# Swapping residues in an antibody Fv against a DUF5348 protein

The target is a DUF5348 domain-containing protein from Bacillales.

Target sequence: MTIYQEMIYDDDSDRWIVDFNGRFYGLHCGETFELAIGKTAIPCRIELDSVWYIVLQGIRFNLRKQDTYRIII

Starting Fv, numbered sequentially along the heavy (H:) and light (L:) chains: VH: EVQLVESGGGLVQPGGSLRLSCAASGYSGIGHLMNWVRQAPGKGLEWVGDITARKEETNYNQNFKDRFTISRDKSKNTAYLQMNSLRAEDTAVYYCARWVWFPKTDEIRAYWGQGTLVTVSS VL: DIQMTQSPSSLSASVGDRVTITCRASESIKNEPFNDLNWFQQKPGKAPKLLIYSTDKLESGVPSRFSGSGSGTDFTLTISSLQPEDFATYYCHQFYGDRQAFGQGTKVEIK

This is the structural model for those sequences.
């Protein structure tokens, strides 16, 4: 059974945070995790320039602050 | 500054019910658990249960799960402890407490209310 | 559920003494990425106060005479030079999966 975590944006700290059943871990630039896409999980790295984005298989994807992402970390 | 205020304690007969409230003010982020912790006279701290702020998932000390229910009202930043089928051994000061994680600094803080006394007696 | 056993249950000590309190968990619990062992202080008639979180990190405003250590099932709170304001009851606390447990407490009294 695969256990996914939810990654959400926290405006107050300007960080993406990971929800471990009500306990939160704040991600740092350069941290890696797997993004859940369908039934697969793909390695990526989170970064910040003018916006938060991830690098996934060499391709940049800007994160949307209103979205919740499922990850394995 | 985060402040927690419990209310709803009092004298109740065995078999009765009581609902405690914990109102929170003074915002300090979103990474937190809303807890109920009790302390019988002259005894130690006993965790009763908690509710997550975001997903409202509850967890209970197994000793209480059939009689006690935790809930919250997101719009009022308030948590509740519903206690049913009360017994004399439930006599205690009931604290609400909030464990808060500050993602910016990776710090943990704990905030406690003043406690509310529940006395279960004939 | 996890059992948290503190030792001693009580002790008498003088101002200036070095005080050591131990906390033993019945199981070693890993809750990655978290380090879940905390210490609280409680004075009579007052709500508890967090002293140490994550085994060895001092809460803001806590004097440096307090320290924590340990791993696995065995943890220690140390007060290097007991002060009059340190006479209180001390509790260890830990997460056990999604649940929580407190130790039974250690009362530190004036000799």
């Amino acid at each position: 059974m695969t256990i996914y975590q939810e990654m959400i944006y926290d405006d107050d700290s300007d960080r993406w945070i990971v929800d471990f059943n009500g306990r939160f871990y704040g991600l740092h630039c350069g941290e890696t995790f797997e993004l859940a896409i369908g039934k697969t999980a793909i390695p990526c790295r989170i970064e910040l320039d003018s916006v938060w984005y991830i690098v996934l298989q060499g391709i940049r994807f800007n994160l949307r602050k209103q979205d919740t992402y499922r990850i394995i970390i | 500054e985060v402040q927690l205020v419990e209310s709803g304690g009092g004298l109740v007969q065995p078999g009765g019910s009581l609902r405690l409230s914990c109102a929170a003010s003074g915002y300090s982020g979103i990474g937190h658990l809303m807890n109920w912790v009790r302390q019988a006279p002259g005894k130690g701290l006993e965790w009763v249960g908690d509710i997550t702020a975001r997903k409202e998932e509850t967890n209970y000390n197994q000793n209480f799960k059939d009689r006690f229910t935790i809930s919250r009202d997101k719009s009022k930043n308030t948590a509740y402890l519903q206690m049913n089928s009360l017994r004399a051994e439930d006599t205690a000061v009931y604290y609400c407490a909030r464990w808060v994680w500050f993602p910016k600094t990776d710090e943990i803080r704990a905030y406690w209310g003043q406690g509310t006394l529940v006395t279960v007696s004939s | 559920d996890i059992q948290m056993t503190q030792s001693p249950s009580s002790l008498s000590a003088s101002v200036g003494d070095r005080v050591t309190i131990t906390c033993r968990a019945s199981e070693s619990i890993k809750n990655e990425p978290f380090n879940d062992l905390n210490w609280f202080q409680q004075k009579p008639g007052k709500a508890p106060k967090l002293l140490i979180y994550s085994t060895d990190k001092l809460e803001s405003g806590v004097p440096s005479r307090f320290s924590g250590s340990g791993s696995g099932t065995d943890f220690t709170l140390t007060i290097s030079s007991l002060q009059p304001e340190d006479f209180a009851t001390y509790y260890c606390h830990q997460f056990y999966g999604d649940r929580q447990a407190f130790g039974q407490g250690t009362k530190v009294e004036i000799k």

All structures here are modelled, and their effects on binding are computed rather than measured.

## 1. H:L33P

H:Leu33 in CDR-H1 rests against target Gly22. With proline there, the binder is likely looser than the start, which remains the working design. The variant has no reliable pose; proline may distort the loop backbone.

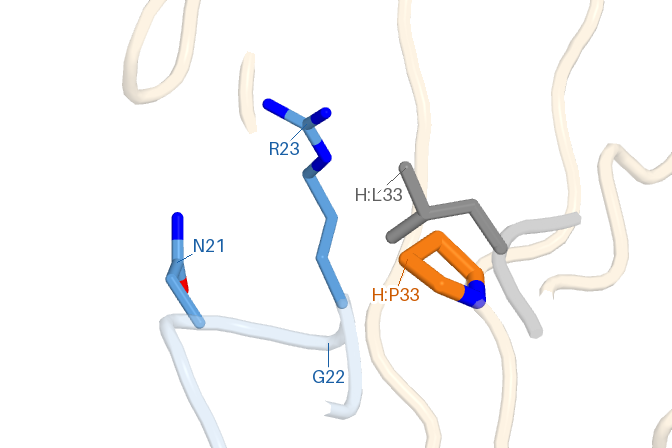
H:L33P laid onto the earlier pose, with the old side chain gray, the new one orange, and target Asn21, Gly22 and Arg23 blue. The close-ups each come from a single predicted structure, whose polar contacts are dashed; a bond that most other predictions lack is treated as absent in the text.

## 2. H:D106E/L:D98T

H:Asp106 in CDR-H3 grazes target Arg15 and His28, while L:Asp98 in CDR-L3 hydrogen-bonds to target Asn21. The pair of swaps likely favors complex formation, and this becomes the working design.

H:Glu106 hydrogen-bonds to target His28, plausibly thanks to its extra methylene. L:Thr98 touches target Asn21 without the hydrogen bond, and H:Pro103 loses its backbone bond to target Arg15. Neither swap can be credited alone.

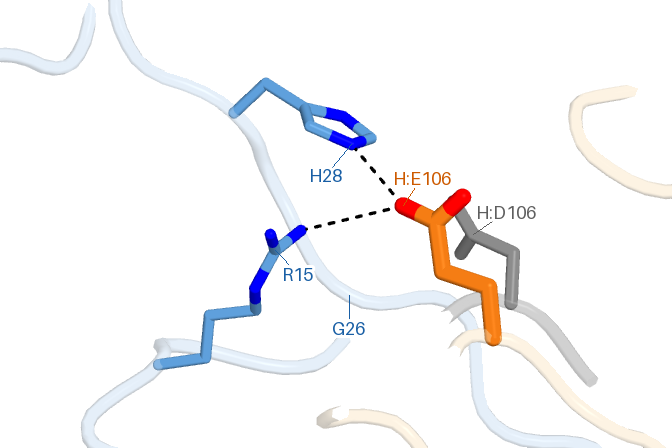
H:D106E beside target Arg15, Gly26 and His28.

## 3. H:R54W

H:Arg54 in CDR-H2 forms salt bridges with target Glu6 and Asp19 and leans on target Ile8. If you put tryptophan here, predicted binding goes down sharply. No dependable pose emerges, probably because a neutral indole cannot replace that charge pairing.

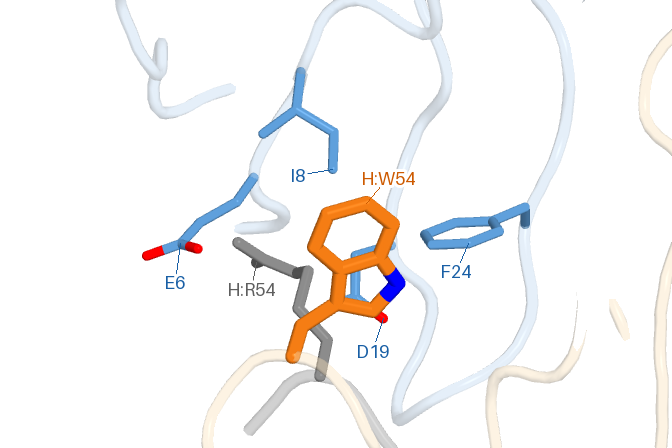
H:R54W with target Glu6, Ile8, Asp19 and Phe24.

## 4. H:W101Y/L:F95K

H:Trp101 in CDR-H3 lies against target Arg23 and Phe24, and L:Phe95 in CDR-L3 touches the same arginine. The modelled interaction loses a lot of strength against the working design. The pose is uncertain. Lysine beside arginine could be repulsive, but this design doesn't separate the swaps.

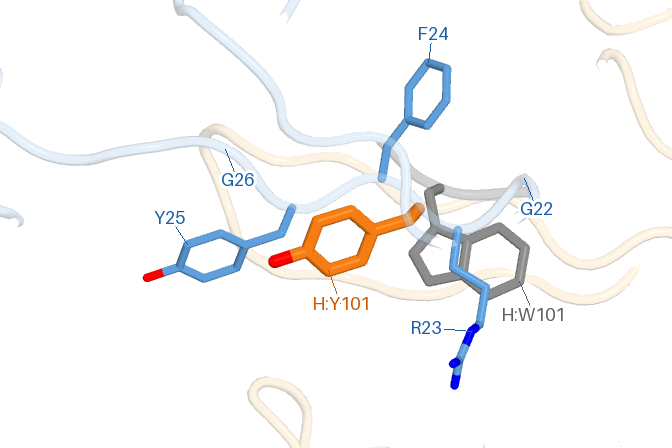
H:W101Y laid onto the earlier pose, near target Arg23, Phe24 and Tyr25.

## 5. H:T52I/L:P33T

H:Thr52 in CDR-H2 meets target Asn21 and Gly22, and L:Pro33 in CDR-L1 meets target Phe20 and Tyr25. In a word, the prediction is worse, and by a lot. Without a trustworthy pose, I can only suggest that isoleucine crowds the target's turn or that losing proline loosens CDR-L1.

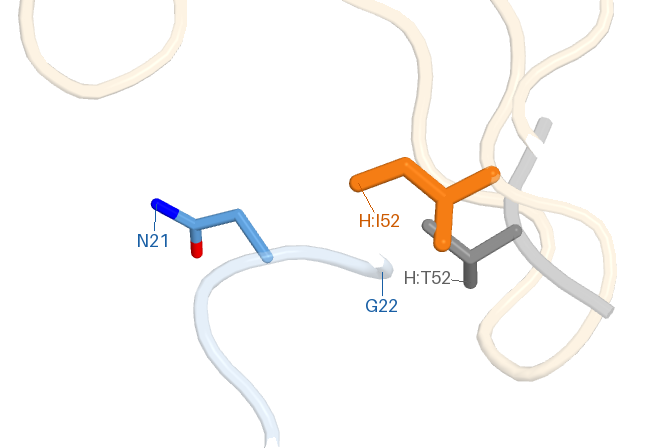
H:T52I next to target Asn21 and Gly22.

## 6. H:R54S

Serine replaces H:Arg54, the partner of target Glu6 and Asp19. The binder is likely much looser than the working design, and its placement is unclear. Since a small and a large neutral residue both fare badly, the long, positive side chain is probably what matters.

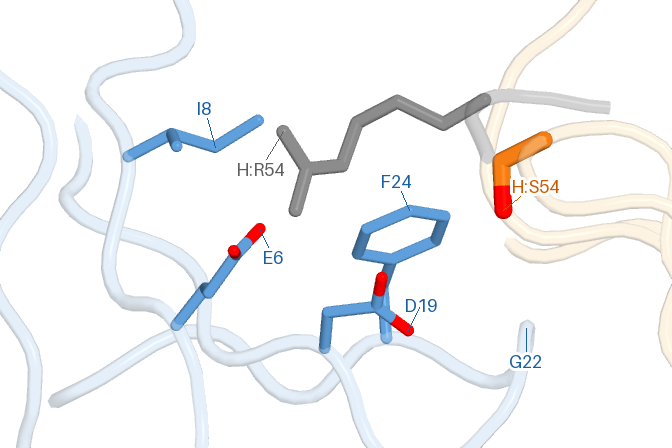
H:R54S with target Glu6, Ile8 and Asp19.

## 7. L:D36R

L:Asp36 in CDR-L1 makes a salt bridge with target Arg23. Arginine here likely disfavors complex formation strongly. There is no convincing pose to inspect, but the charge reversal presumably turns attraction into repulsion.

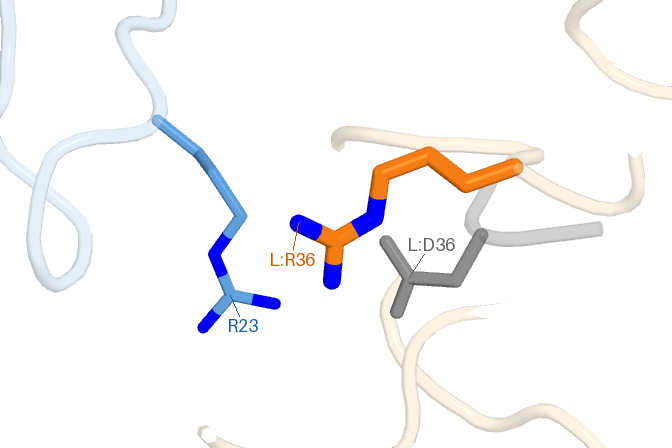
L:D36R beside target Arg23.

## 8. L:F34Y/L:F95E

L:Phe34 in CDR-L1 sits among target Phe20, Arg23, Phe24 and Tyr25, with L:Phe95 also against that arginine. Make both swaps and expected binding drops steeply. The complex has no settled pose. Glutamate might seem a natural partner for arginine, but any attraction apparently fails to offset the lost ring, the added hydroxyl or both.

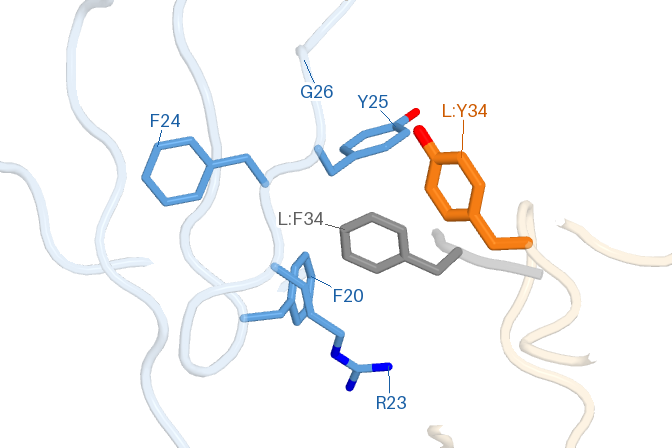
L:F34Y laid onto the earlier pose, among target Phe20, Arg23, Phe24 and Tyr25.

## 9. L:F95S

Here only L:Phe95 changes, trading its ring against target Arg23 for serine. The predicted interaction is far weaker than the working design's, with no reliable pose. This suggests the ring itself matters, as aromatic faces suit arginine's flat, charged guanidinium group.

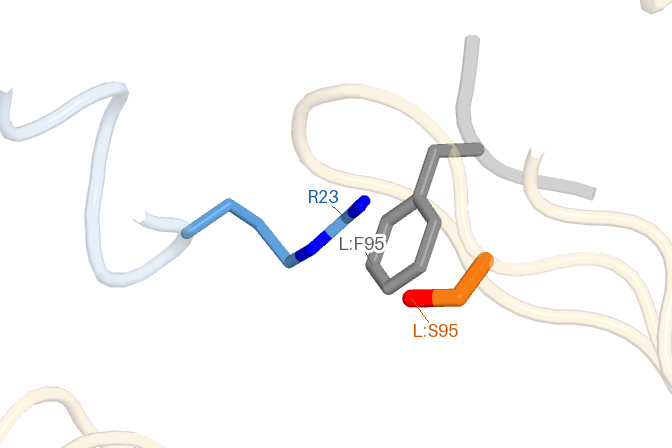
L:F95S next to target Arg23.

## 10. L:F95N

Asparagine now replaces L:Phe95 beside target Arg23. My one-word summary of the prediction is worse. L:Asn95 makes no stable target contact, and L:Thr98 loses touch with target Asn21. A small polar amide seems a poor substitute for the ring's broad surface.

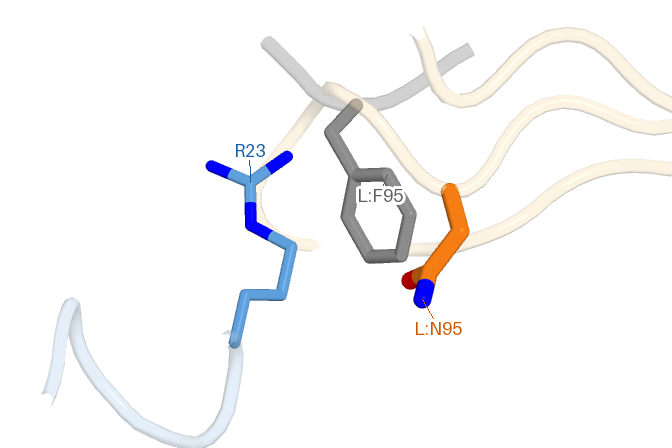
L:F95N next to target Arg23.

## 11. H:G31F

H:Gly31 in CDR-H1 only brushes target Gly22 and Phe24. With phenylalanine, the binder is likely much tighter, and this becomes the working design.

The ring lies across target Ile8, Asp10, Ile17 and Phe24, probably burying a largely hydrophobic strand surface that glycine leaves uncovered. H:Ile30 gives up its contact with target Phe24, while H:Glu106 settles against target Arg15.

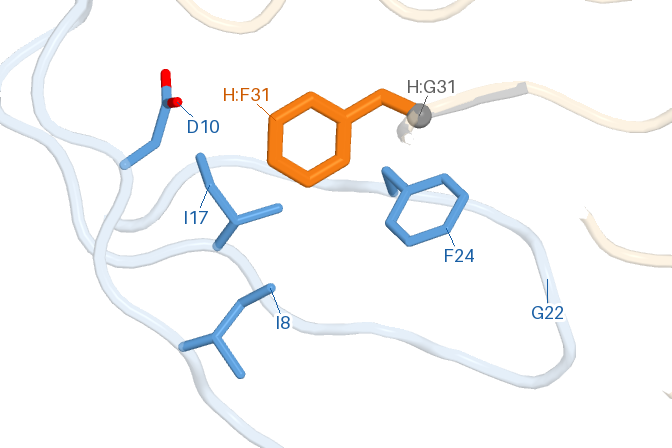
H:G31F with target Ile8, Asp10, Ile17 and Phe24.

## 12. L:F34Y

In the working design, L:Phe34 now contacts target Phe20, Tyr25 and Ile73. Tyrosine alone likely disfavors complex formation by a wide margin. It touches target Phe20 and Arg23 but loses target Tyr25 and Ile73. Perhaps the hydroxyl fits poorly in this hydrophobic spot and displaces the ring.

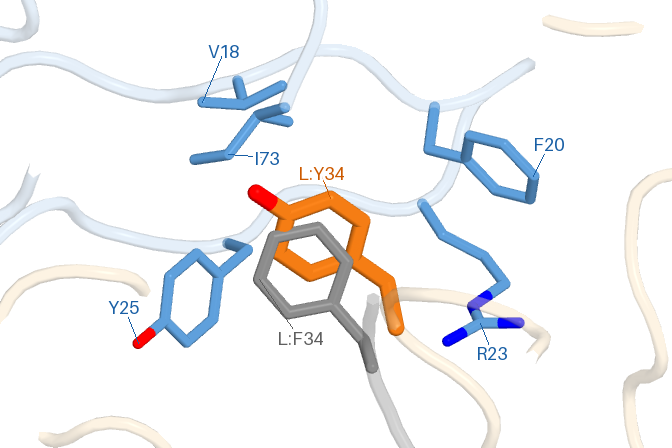
L:F34Y among target Phe20, Arg23, Tyr25 and Ile73.

## 13. H:F31V/H:H32F

H:Phe31 covers target Ile8, Asp10, Ile17 and Phe24, while H:His32 hardly reaches the last of these. If you swap both, computed binding falls a long way.

H:Val31 retains only target Phe24, H:Phe32 skims target Gly22, and H:Glu106 loses its packing and salt bridge with target Arg15. Valine looks too short to span the patch, though its neighbor may contribute to the loss.

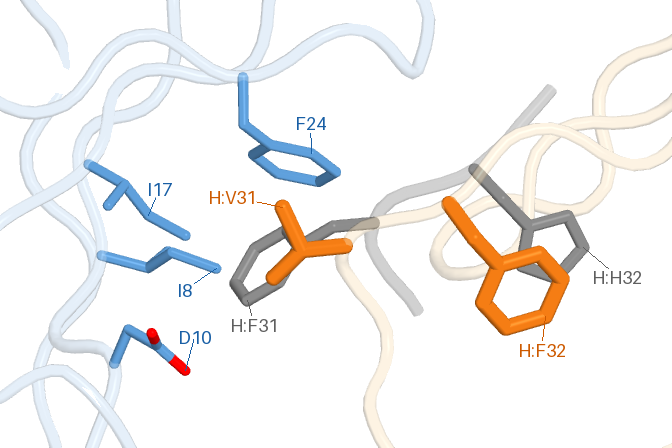
H:F31V/H:H32F with target Ile8, Asp10, Ile17 and Phe24.

## 14. H:H32Y/H:W101Y

H:His32 grazes target Phe24, and H:Trp101 rests on target Arg23 and Phe24. With tyrosine at both positions, the modelled interaction gains strength, and both swaps join the working design.

H:Tyr101 contacts target Ile17, Phe24 and Tyr25 and hydrogen-bonds to the backbone of target Gly26, while H:Tyr32 stays peripheral. H:Leu33 picks up target Gly22, H:Lys104 picks up target Asp12, and H:Pro103 regains its backbone bond to target Arg15. L:Pro33 lets go of target Phe20.

The contacts point toward H:Tyr101 without isolating it. They also make L:F95K the likelier culprit in design 4.

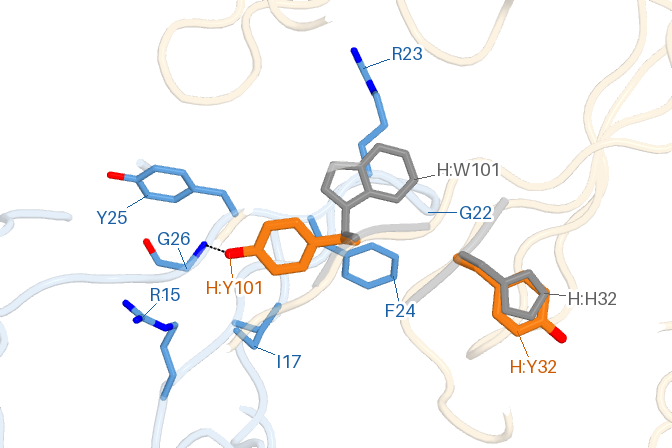
H:H32Y/H:W101Y with target Ile17, Arg23, Phe24, Tyr25 and Gly26.

## 15. H:K55N/L:F95W

H:Lys55 in CDR-H2 forms a salt bridge with target Glu6, and L:Phe95 lies against target Arg23. Put briefly, the prediction is much worse.

H:Asn55 has no lasting target contact. L:Trp95 touches target Gly22 and Arg23, but L:Gly97 loses its backbone hydrogen bond to that arginine. Either the missing charge or the bulkier ring could be responsible.

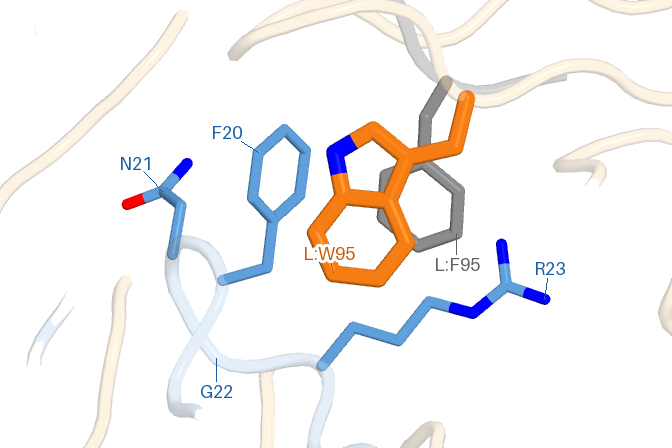
L:F95W beside target Phe20, Asn21, Gly22 and Arg23.

## 16. L:P33Y/L:F95W

L:Pro33 now just brushes target Ile73, while L:Phe95 meets target Arg23. With both enlarged, the binder is likely far looser than the working design.

L:Tyr33 reaches target Asn21 and L:Trp95 keeps target Arg23, but the pose shifts. H:Leu33 leaves target Gly22, and H:Lys104 leaves target Asp12 and Ser13. The added light-chain bulk may lever the heavy chain away.

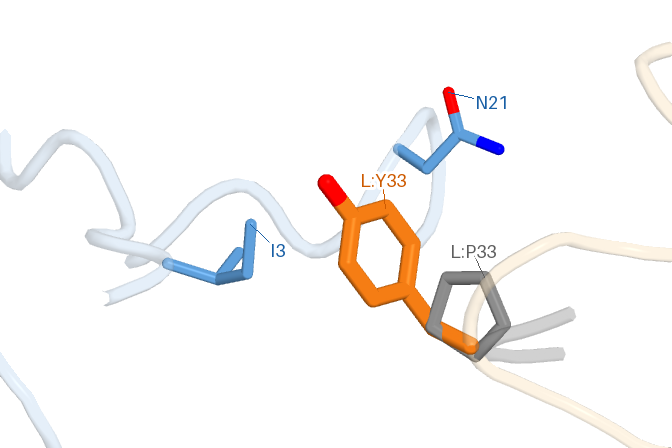
L:P33Y near target Ile3 and Asn21, with the old binder laid onto the new pose.

## 17. H:E57I/L:F95W

H:Glu57 in CDR-H2 makes glancing contact with target Asn21, and L:Phe95 again starts against target Arg23. This pair likely disfavors complex formation heavily.

H:Ile57 finds no consistent partner, while L:Trp95 touches target Gly22 and Arg23 and makes a backbone hydrogen bond to the latter. These contacts don't explain the loss. Every design carrying L:F95W fares badly, which casts suspicion on it, although it never appears alone.

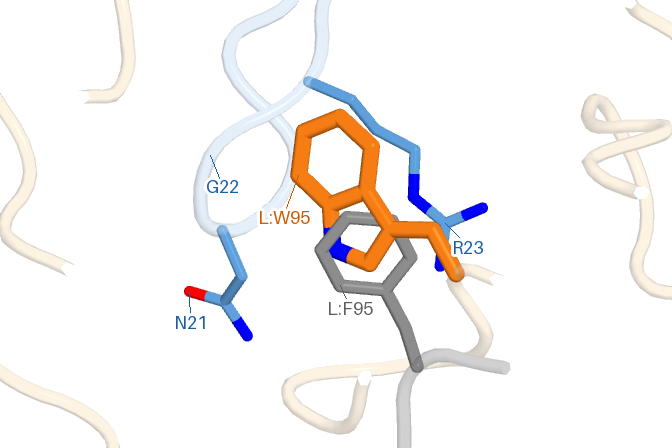
L:F95W with target Asn21, Gly22 and Arg23.

## What the predictions favor

Design 14 is the best overall, carrying H:G31F/H:H32Y/H:W101Y/H:D106E/L:D98T. It is predicted to bind far better than the start, with a confidently modelled interface.

Final sequence: VH: EVQLVESGGGLVQPGGSLRLSCAASGYSGIFYLMNWVRQAPGKGLEWVGDITARKEETNYNQNFKDRFTISRDKSKNTAYLQMNSLRAEDTAVYYCARWVYFPKTEEIRAYWGQGTLVTVSS VL: DIQMTQSPSSLSASVGDRVTITCRASESIKNEPFNDLNWFQQKPGKAPKLLIYSTDKLESGVPSRFSGSGSGTDFTLTISSLQPEDFATYYCHQFYGTRQAFGQGTKVEIK

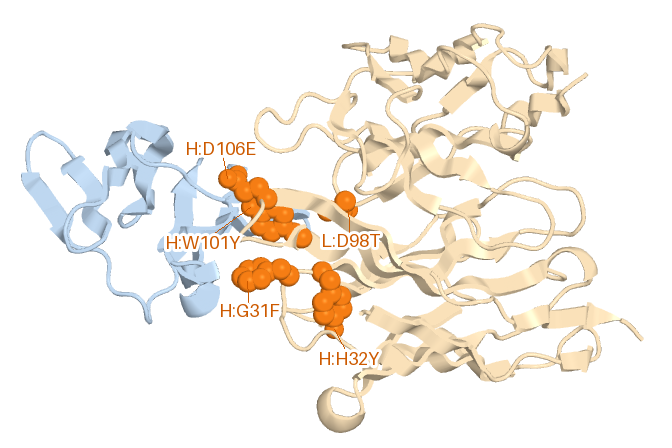
The final complex, with the target pale blue, the binder pale orange and side chains that differ from the start as orange spheres.

The predictions favor aromatic cover for the target's strands. The clearest case is H:Phe31 over target Ile8, Ile17 and Phe24. H:Tyr101 adds nearby packing and a hydrogen bond, though its gain comes in a paired swap. On the light chain, phenylalanine is preferred both at L:34, against target Phe20 and Tyr25, and at L:95, against target Arg23.

They also favor complementary charges around those rings: H:Arg54 for target Glu6 and Asp19, and L:Asp36 near target Arg23, although that salt bridge isn't among the final contacts. H:Lys55 by target Glu6 and H:Glu106 by target Arg15 and His28 fit the pattern, with support only from paired swaps.

On these predictions, avoid neutral replacements for H:Arg54, positive charge at L:36, proline at H:33, a hydroxyl on L:Phe34, and small polar residues at L:95. Be wary, too, of shrinking H:Phe31 or putting tryptophan or a charged residue at L:95.